# Nanobody substitutions against TipA

The target was the bacterial HTH-type transcriptional activator TipA.

Target sequence: MTSTHYRIGALAQLAGVTVRALHHYDQVGLLVPSGRSARNYRLYTRDDLLRLQQILLGRELGMSLEDIRAMLDDPGFDHRRALLEQRRQLEARVEDTKRMINAIDAALGQLTTPGDIDMNPENLFDGFDPKPFEAEAKARWGDTTEYAEAARRTKRYDKAAWQQIHAEEAAIVSGLAALASAGTPPESAAARELAERHRLHIDRWYYPCSHTMHTRLAELYTADARFAAHFDKHGEGVATYVVAAIQHNAAQP

Starting nanobody, numbered sequentially rather than by an antibody scheme: ELQLVESGGGLVQAGGSLTVSCAASGFLSSTDPVGWSRQAPGKERELVAMILPDGAAVYADTVEGRFTISRDNAKNTLYLQMNSLKPEDTAMYYCVAWLKRSSRGPQRYVAYWGQGTQVTVSG

Predicted structure:
Amino acid sequence: MTSTHYRIGALAQLAGVTVRALHHYDQVGLLVPSGRSARNYRLYTRDDLLRLQQILLGRELGMSLEDIRAMLDDPGFDHRRALLEQRRQLEARVEDTKRMINAIDAALGQLTTPGDIDMNPENLFDGFDPKPFEAEAKARWGDTTEYAEAARRTKRYDKAAWQQIHAEEAAIVSGLAALASAGTPPESAAARELAERHRLHIDRWYYPCSHTMHTRLAELYTADARFAAHFDKHGEGVATYVVAAIQHNAAQP
Amino acid sequence: ELQLVESGGGLVQAGGSLTVSCAASGFLSSTDPVGWSRQAPGKERELVAMILPDGAAVYADTVEGRFTISRDNAKNTLYLQMNSLKPEDTAMYYCVAWLKRSSRGPQRYVAYWGQGTQVTVSG
């Protein structure tokens, strides 16, 4: 019976990694191809694929490459037992992620609907354990110049400034939601004007926001359900409408 | 229940001016969005002007610089001042207001429309 073999490009595509990553694993001895073709191309077997799966799972769970190697090369290593333990660790991360989403939703509510009791700091962090969520937020957004600039600007804002910021954003989003509910095309002058006010609102209060930056931000609104919910609480499809209006506004000469 | 009644339409010469008004009966908050739409024969309804919750106005490109929307909260009345009128402005003009209403879920905007007032620009 002939074993199935994978060339490095096919393995990279199947596993969702770069060819460069596979070269590195070969170089450090973590994943060495089981064979070579007659033309000296790397050939990976199904067992190599299973080993790669464990490497990727260990990396996702924060293990060093050295610790991953030590685990995989242990004579007592059992693939089924390792997968069950990794599943348990991933389930714990799901619960932590759910807590973080709830905290983000609460914060978004404060930013878009100036509140009375909802402005209480304790309500903003209800159900939130900051230690794991701080690490994820910084890892995902902390390296952007926009994150750093927004953090610098917002440190200076007092209560009156936040009330103004929330009121301006609420008026813009309310206008967009009203247009959506009436079936007004997102390419209309009214929709584009509101999209421009949204861009200038971000530019004024958070970070310099070009049309290019605004469209990149808009892609996040439909790609991430947490941001989509911010708009969709005003009506079904409002996030999609807002994205279209931003795109049409940016396309104007 | 909110009711909107337009008035002030009529026949006007090209280049002329006209003001249409919309009286609201029922509750209409000063922060509820309000506006004017128009529909010419054989054309789709077009939003002409809108006042946002913060009082700012937005306009269709076709009327910017010529039309002015305003609101008198004490009289519960919305106005559209139309200047430099063109034959292309001939349409039925509708008042619209958006109120947040709940129907067993989160509040969302529902549009309330008037019956319309005809503006005809000759020339």
């Amino acid at each position: 019976m002939t074993s199935t073999h994978y060339r490095i490009g096919a393995l990279a595509q199947l596993a969702g990694v770069t060819v460069r990553a596979l070269h590195h694993y070969d170089q450090v001895g973590l994943l060495v191809p089981s064979g070579r073709s007659a033309r000296n191309y790397r050939l990976y077997t199904r067992d190599d694929l299973l080993r790669l799966q464990q490497i990727l799972l260990g990396r996702e769970l924060g293990m060093s490459l050295e610790d991953i190697r030590a685990m995989l090369d242990d004579p007592g290593f059992d693939h089924r037992r390792a997968l069950l333990e990794q599943r348990r660790q991933l389930e714990a991360r799901v619960e932590d992620t759910k807590r973080m989403i709830n905290a983000i939703d609460a914060a978004l509510g404060q930013l878009t609907t100036p509140g009375d009791i909802d402005m209480n700091p304790e309500n903003l962090f209800d159900g939130f354990d900051p230690k794991p969520f701080e690490a994820e937020a910084k890892a995902r957004w902390g390296d952007t110049t926009e994150y750093a600039e927004a953090a610098r600007r917002t440190k200076r804002y007092d209560k009156a400034a936040w009330q103004q910021i929330h009121a301006e954003e609420a008026a813009i989003v309310s206008g967009l939601a009203a247009l959506a509910s009436a079936g007004t095309p997102p390419e209309s002058a009214a929709a584009r004007e509101l999209a421009e006010r949204h861009r200038l609102h971000i530019d004024r209060w958070y970070y310099p926001c070009s049309h290019t930056m605004h469209t990149r931000l808009a892609e996040l609104y439909t790609a991430d359900a947490r941001f989509a919910a911010h708009f969709d609480k005003h009506g079904e499809g409002v996030a999609t409408y807002v994205v279209a209006a931003i795109q049409h506004n940016a396309a104007q000469p | 229940e909110l009711q909107l009644v337009e008035s002030g339409g009529g026949l006007v010469q090209a280049g002329g001016s006209l003001t249409v008004s919309c009286a609201a009966s029922g509750f209409l908050s000063s922060t509820d969005p309000v506006g004017w739409s128009r529909q010419a024969p054989g054309k789709e309804r077009e939003l002409v002007a809108m006042i946002l919750p913060d009082g700012a106005a937005v306009y269709a490109d076709t009327v910017e610089g010529r039309f002015t929307i305003s609101r008198d909260n004490a009289k519960n009345t919305l106005y559209l001042q139309m200047n430099s009128l063109k034959p292309e402005d001939t349409a039925m003009y509708y008042c619209v207001a958006w109120l947040k209403r709940s129907s067993r879920g989160p509040q969302r905007y529902v549009a309330y429309w008037g019956q319309g007032t005809q503006v005809t620009v000759s020339g």

Every structure and binding effect described here was computed rather than measured.

## Round 1: position 59

Y to V at position 59, in the nanobody's CDR2, lowered predicted affinity. Y59 had only grazed target A189 and A190, yet the valine variant could not be placed reliably on TipA. Such light contacts did not explain the loss, though the aromatic ring may have supported the nanobody's own structure. The starting design remained the incumbent.

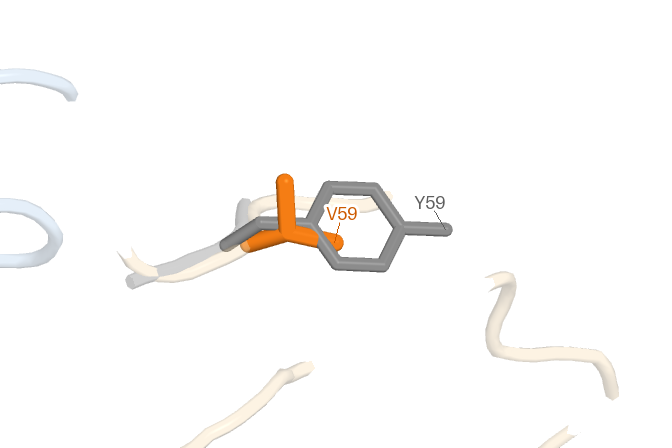
Y to V at position 59, overlaid on the earlier pose, with the old side chain gray and the new one orange; target residues, blue in other close-ups, were too distant to draw. Throughout, dashed lines are the polar contacts of just the one model drawn; the discussion ignores those that don't recur across predictions.

## Round 2: positions 53, 54 and 98

P to A at position 53, D to L at position 54 and W to F at position 98 were together disfavored by the calculation. In the incumbent's CDR2, P53 rested against target A171 and S174, and D54 against A171. In CDR3, W98 covered target A178 and A182 and hydrogen-bonded to the A178 backbone, a bond that a phenylalanine side chain cannot make. The variant gave no trustworthy pose and was dropped, with no single substitution identifiable as the cause.

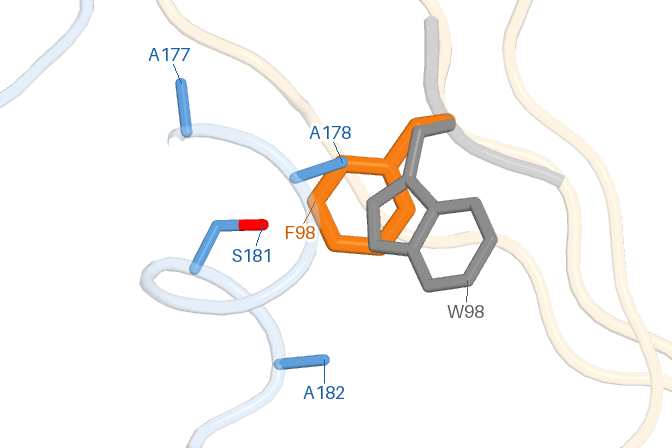
W to F at position 98, overlaid on the earlier pose, with target A177, A178, S181 and A182.

## Round 3: position 56

A to S at position 56, in CDR2, brought a predicted gain. Alanine had merely brushed target R197, whereas serine hydrogen-bonded to it, and the nanobody shifted on the target. The hydroxyl probably helped by giving the arginine a polar partner while adding very little bulk. S56 was carried forward.

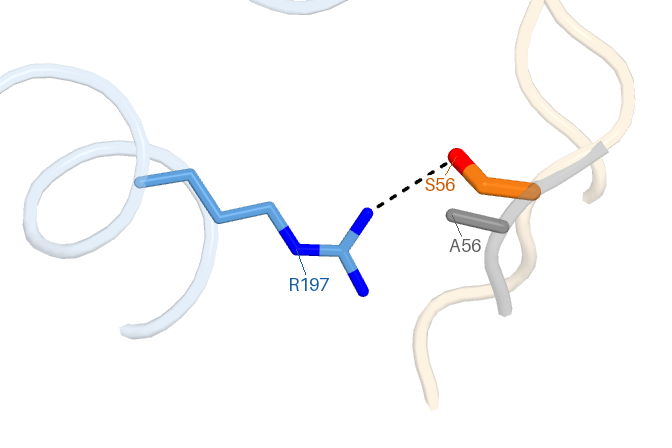
A to S at position 56, beside target R197.

## Round 4: position 33

With P to Y at position 33, in CDR1, predicted affinity was far lower. The compact proline had sat against target A178, and no convincing complex emerged with tyrosine. A large ring may not have fitted so close to the target helix, or the loop may have needed proline's rigidity. P33 stayed.

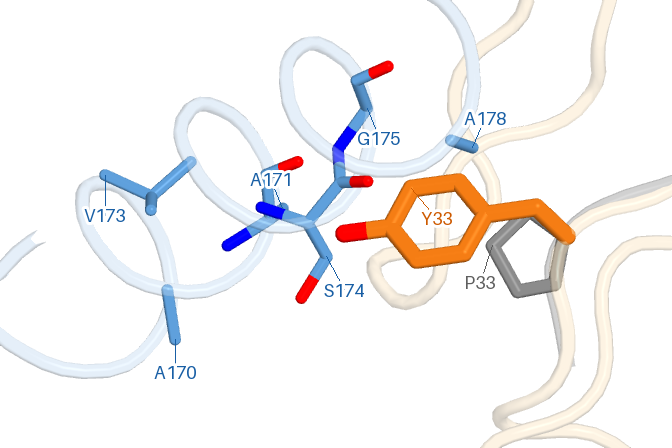
P to Y at position 33, overlaid on the earlier pose, with target residues including S174, G175 and A178.

## Round 5: position 50

M to V at position 50, in CDR2, underperformed by a wide margin in silico. M50 had lain across target G175 and L179, a nonpolar patch suited to a long, flexible side chain. The valine variant had no dependable pose, so the idea that it was too short for this spot remained an inference. The incumbent was unchanged.

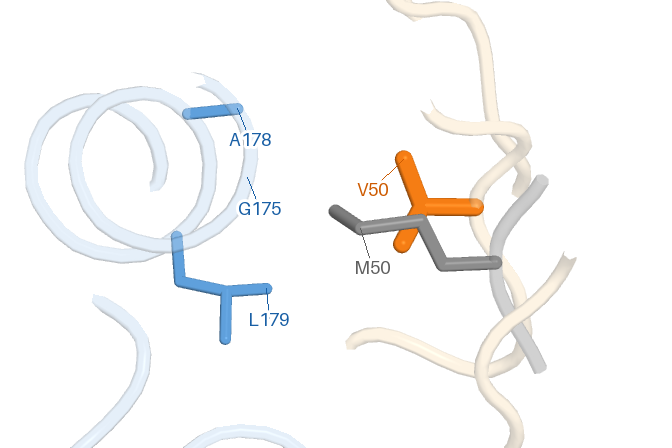
M to V at position 50, with target G175, A178 and L179.

## Round 6: positions 50, 53 and 108

A variant with M to I at position 50, P to I at position 53 and R to E at position 108 outperformed the incumbent in silico. In a shifted pose, I53 kept proline's contacts with target A171 and S174 and added A170, a sensible match between an aliphatic side chain and an alanine-rich helix. I50 only skimmed target A178 and L179, so methionine's close packing was evidently not essential here. In CDR3, E108 still met target G235 but lacked arginine's contact with E236.

Elsewhere, binder P33 lost its packing with target A178, and binder Y109 with target A177. The gain could not be assigned to one substitution, and all three entered the new incumbent.

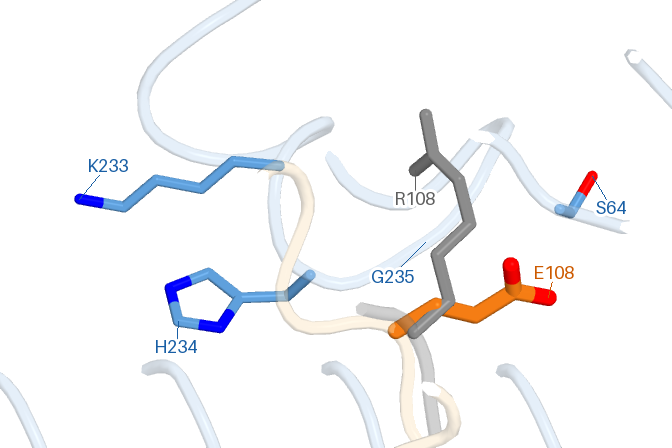
R to E at position 108, with the old binder overlaid on the new pose near target S64, K233, H234 and G235.

## Round 7: positions 54, 58 and 108

Combining D to L at position 54, V to E at position 58 and E to L at position 108 produced a large predicted loss. Binder D54 had touched target A171, binder E108 had touched target G235, and binder V58 had nestled among target A190, E193 and L194. Glutamate at 58 would have put a negative charge on a partly hydrophobic patch beside another acid. That was a plausible cause, but the variant had no reliable pose and the other changes could have contributed. None was kept.

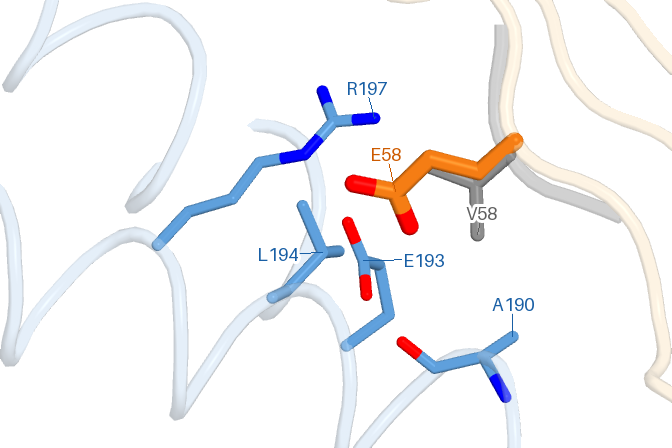
V to E at position 58, overlaid on the earlier pose, with target A190, E193, L194 and R197.

## Round 8: positions 98, 102 and 106

W to V at position 98, S to Y at position 102 and P to R at position 106, all in CDR3, left predicted affinity about level. V98 retained contact with target A178 but gave up tryptophan's packing against A182 and its hydrogen bonds to S181 and the A178 backbone. Y102 reached target M71, where serine had had no steady partner. R106 lightly touched target Q89 and E236, replacing proline's faint contact with K233.

As the pose moved, binder P33, I50 and Y109 settled against target A178, L179 and A177, respectively. Gains and losses may have cancelled, and the incumbent stood.

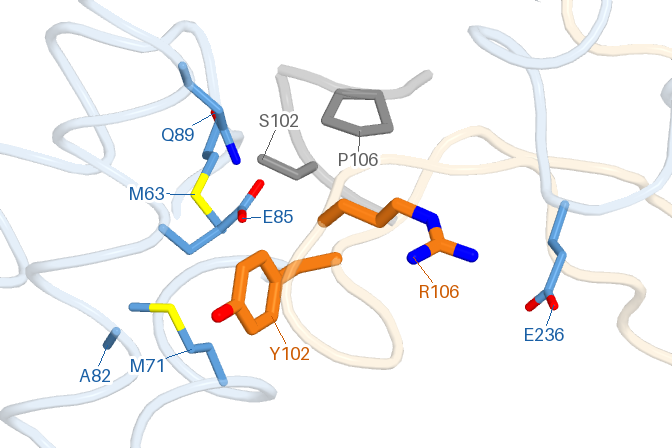
S to Y at position 102 and P to R at position 106, with the old binder overlaid on the new pose near target residues including M71, Q89 and E236.

## Round 9: positions 53, 54 and 104

I to F at position 53, D to E at position 54 and R to Q at position 104 made the nanobody much less likely to bind, by the model. I53 and D54 had both sat against the target helix around A171, while R104, in CDR3, had no consistent target contact. Enlarging two neighboring side chains might have crowded that helix, but there was no credible pose to confirm it. The set was discarded.

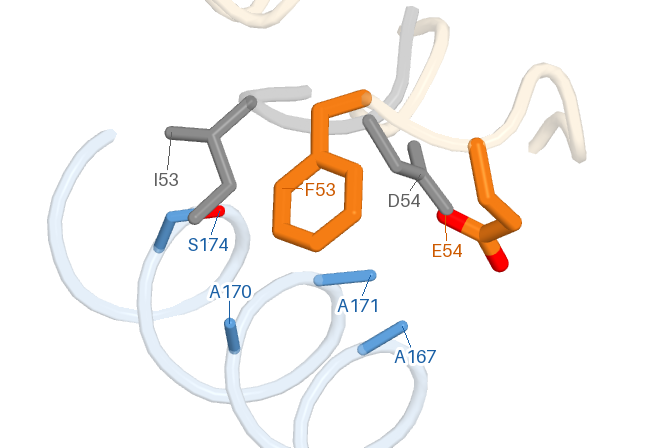
I to F at position 53 and D to E at position 54, with target A167, A170, A171 and S174.

## Round 10: position 53

I to L at position 53, on its own, was strongly disfavored by the calculation. Isoleucine had spanned target A170, A171 and S174, but leucine kept only A171 in an altered pose. The two residues match in size and differ in where they branch, which suggested that shape mattered more than hydrophobicity against this helix. I53 was retained.

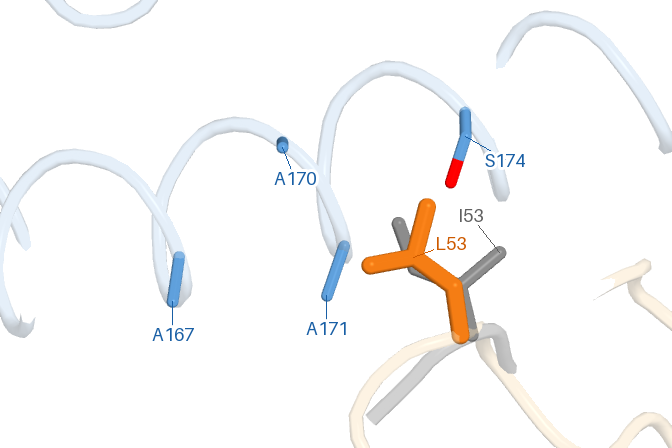
I to L at position 53, with target A167, A170, A171 and S174.

## Round 11: position 108

After E to S at position 108, predicted affinity was essentially unchanged. The pose shifted, and glutamate's packing against target G235 gave way to glancing contacts with K233, H234 and G235. The negative charge therefore seemed to contribute little. The incumbent kept E108.

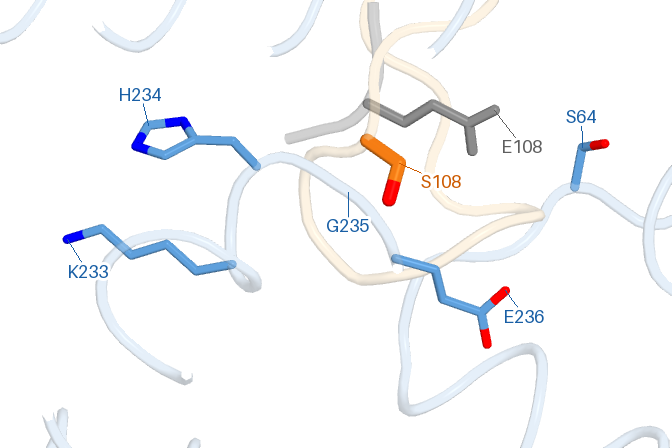
E to S at position 108, with target S64 and K233 through E236.

## Round 12: position 106

P to R at position 106, this time alone, raised predicted affinity. Proline had scarcely reached target K233. In the new pose, arginine hydrogen-bonded to the backbone of target D232 and lay along K233, G235 and E236. Binder R104 also formed a salt bridge with target E236, and binder Y109 gained packing against target A178.

A long, positively charged hydrogen-bond donor plausibly suited this helix end and its acidic loop. The same substitution had made different contacts in round 8, so its value appeared to depend on the rest of CDR3. R106 joined the incumbent.

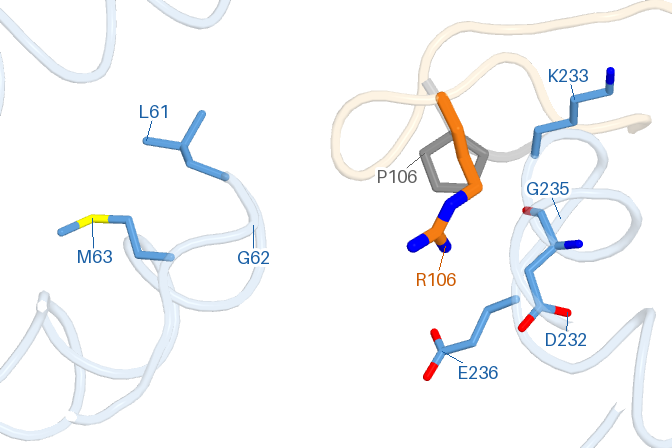
P to R at position 106, with target residues including D232, K233, G235 and E236.

## Round 13: positions 50, 108 and 109

I to T at position 50, E to R at position 108 and Y to H at position 109 gave a steep predicted loss. Y109 had covered target S174, A177 and A178, I50 had loosely met target A178 and L179, and E108 had rested on target G235. The variant could not be positioned with confidence. Arginine at 108 had been tolerated in earlier incumbents, so reduced nonpolar surface at 50 or 109 was the likelier cause, though neither change was isolated. All three were rejected.

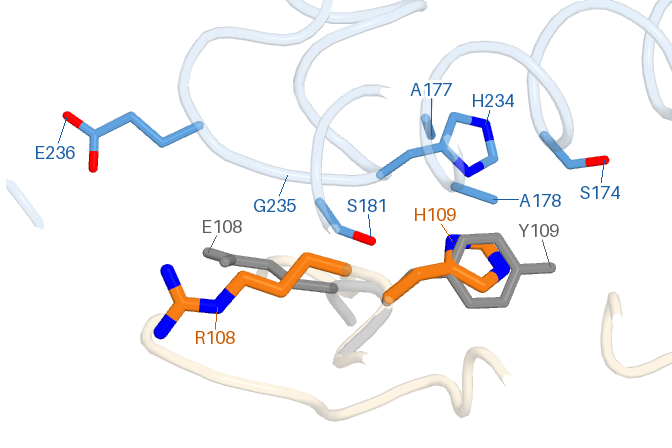
Y to H at position 109 and E to R at position 108, overlaid on the earlier pose, with target residues including S174, A177, A178 and G235.

## Round 14: position 57

A to I at position 57, in CDR2, was roughly neutral in silico. This residue hydrogen-bonded to target R197 through its backbone, which isoleucine did too. Binder R104 and R106 both lost their contacts with target E236 at no evident cost, suggesting that the salt bridge was dispensable. A57 remained.

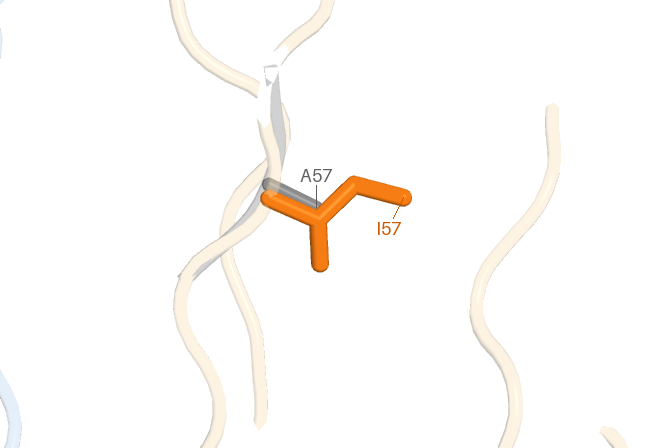
A to I at position 57, with no target residue near enough to draw.

## Round 15: positions 53, 98 and 108

With I to S at position 53, W to F at position 98 and E to S at position 108, the calculation showed no real preference between variant and incumbent. S53 only brushed the target residues that isoleucine had covered. F98 preserved packing against target A178 and A182 without tryptophan's hydrogen bonds, and S108 grazed target H234 and G235.

Binder Y109 lost contact with target A178 but gained a backbone-to-backbone hydrogen bond with target H234, while binder R104 and R106 let go of target E236. The new bond may have compensated, though the contacts did not fully explain the tie. The incumbent was kept.

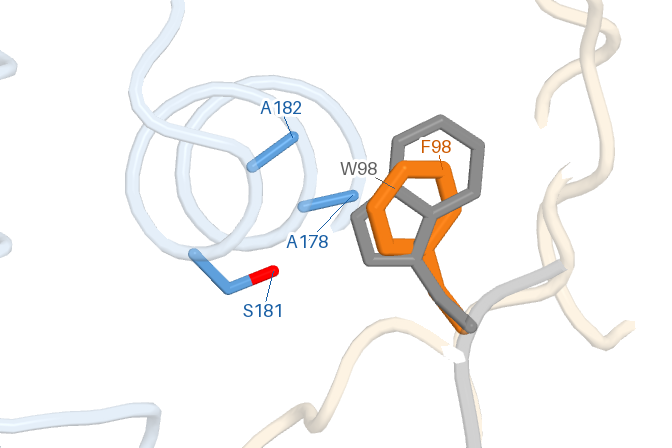
W to F at position 98, with target A178, S181 and A182.

## The final design and what the predictions favored

The best design was the incumbent from round 12. It carried M to I at position 50, P to I at position 53, A to S at position 56, P to R at position 106 and R to E at position 108. Its predicted affinity was far higher than the starting design's, and its interface was modelled with moderate confidence.

Final sequence: ELQLVESGGGLVQAGGSLTVSCAASGFLSSTDPVGWSRQAPGKERELVAIILIDGSAVYADTVEGRFTISRDNAKNTLYLQMNSLKPEDTAMYYCVAWLKRSSRGRQEYVAYWGQGTQVTVSG

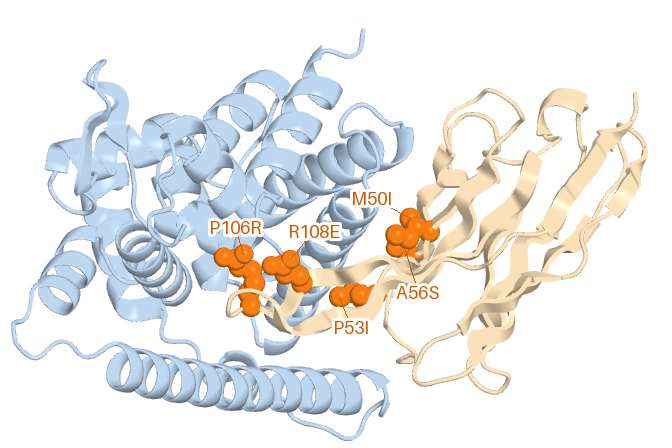
The whole final complex, with TipA pale blue, the nanobody pale orange and the side chains that differ from the start as orange spheres.

The predictions favored close nonpolar packing along TipA's alanine-rich helix from A170 to A182. Binder I53, with D54 beside it, covered one end, and the aromatic Y109 and W98 followed, with A111 and framework W113 meeting target A182. Position 98 accepted smaller hydrophobic residues in some combinations. On the target helix from A189 to R197, the favored arrangement was a compact hydrophobic V58, a small hydrogen-bonding S56, a backbone bond from position 57, and an acidic framework D61 paired with target R192. Near target D232 to E236, the calculation preferred arginine at binder position 106, while the side chains at 57 and 108 had some freedom.

The predictions argued against tyrosine at binder position 33, valine at 50 or 59, and leucine at 53, each of which was disfavored alone. Serine at 53 was tolerated in combination, so an ill-fitting side chain there seemed costlier than a small one. Replacing D54, putting a charge at 58, and making 50 or 109 more polar also looked risky, although those substitutions were only tested alongside others.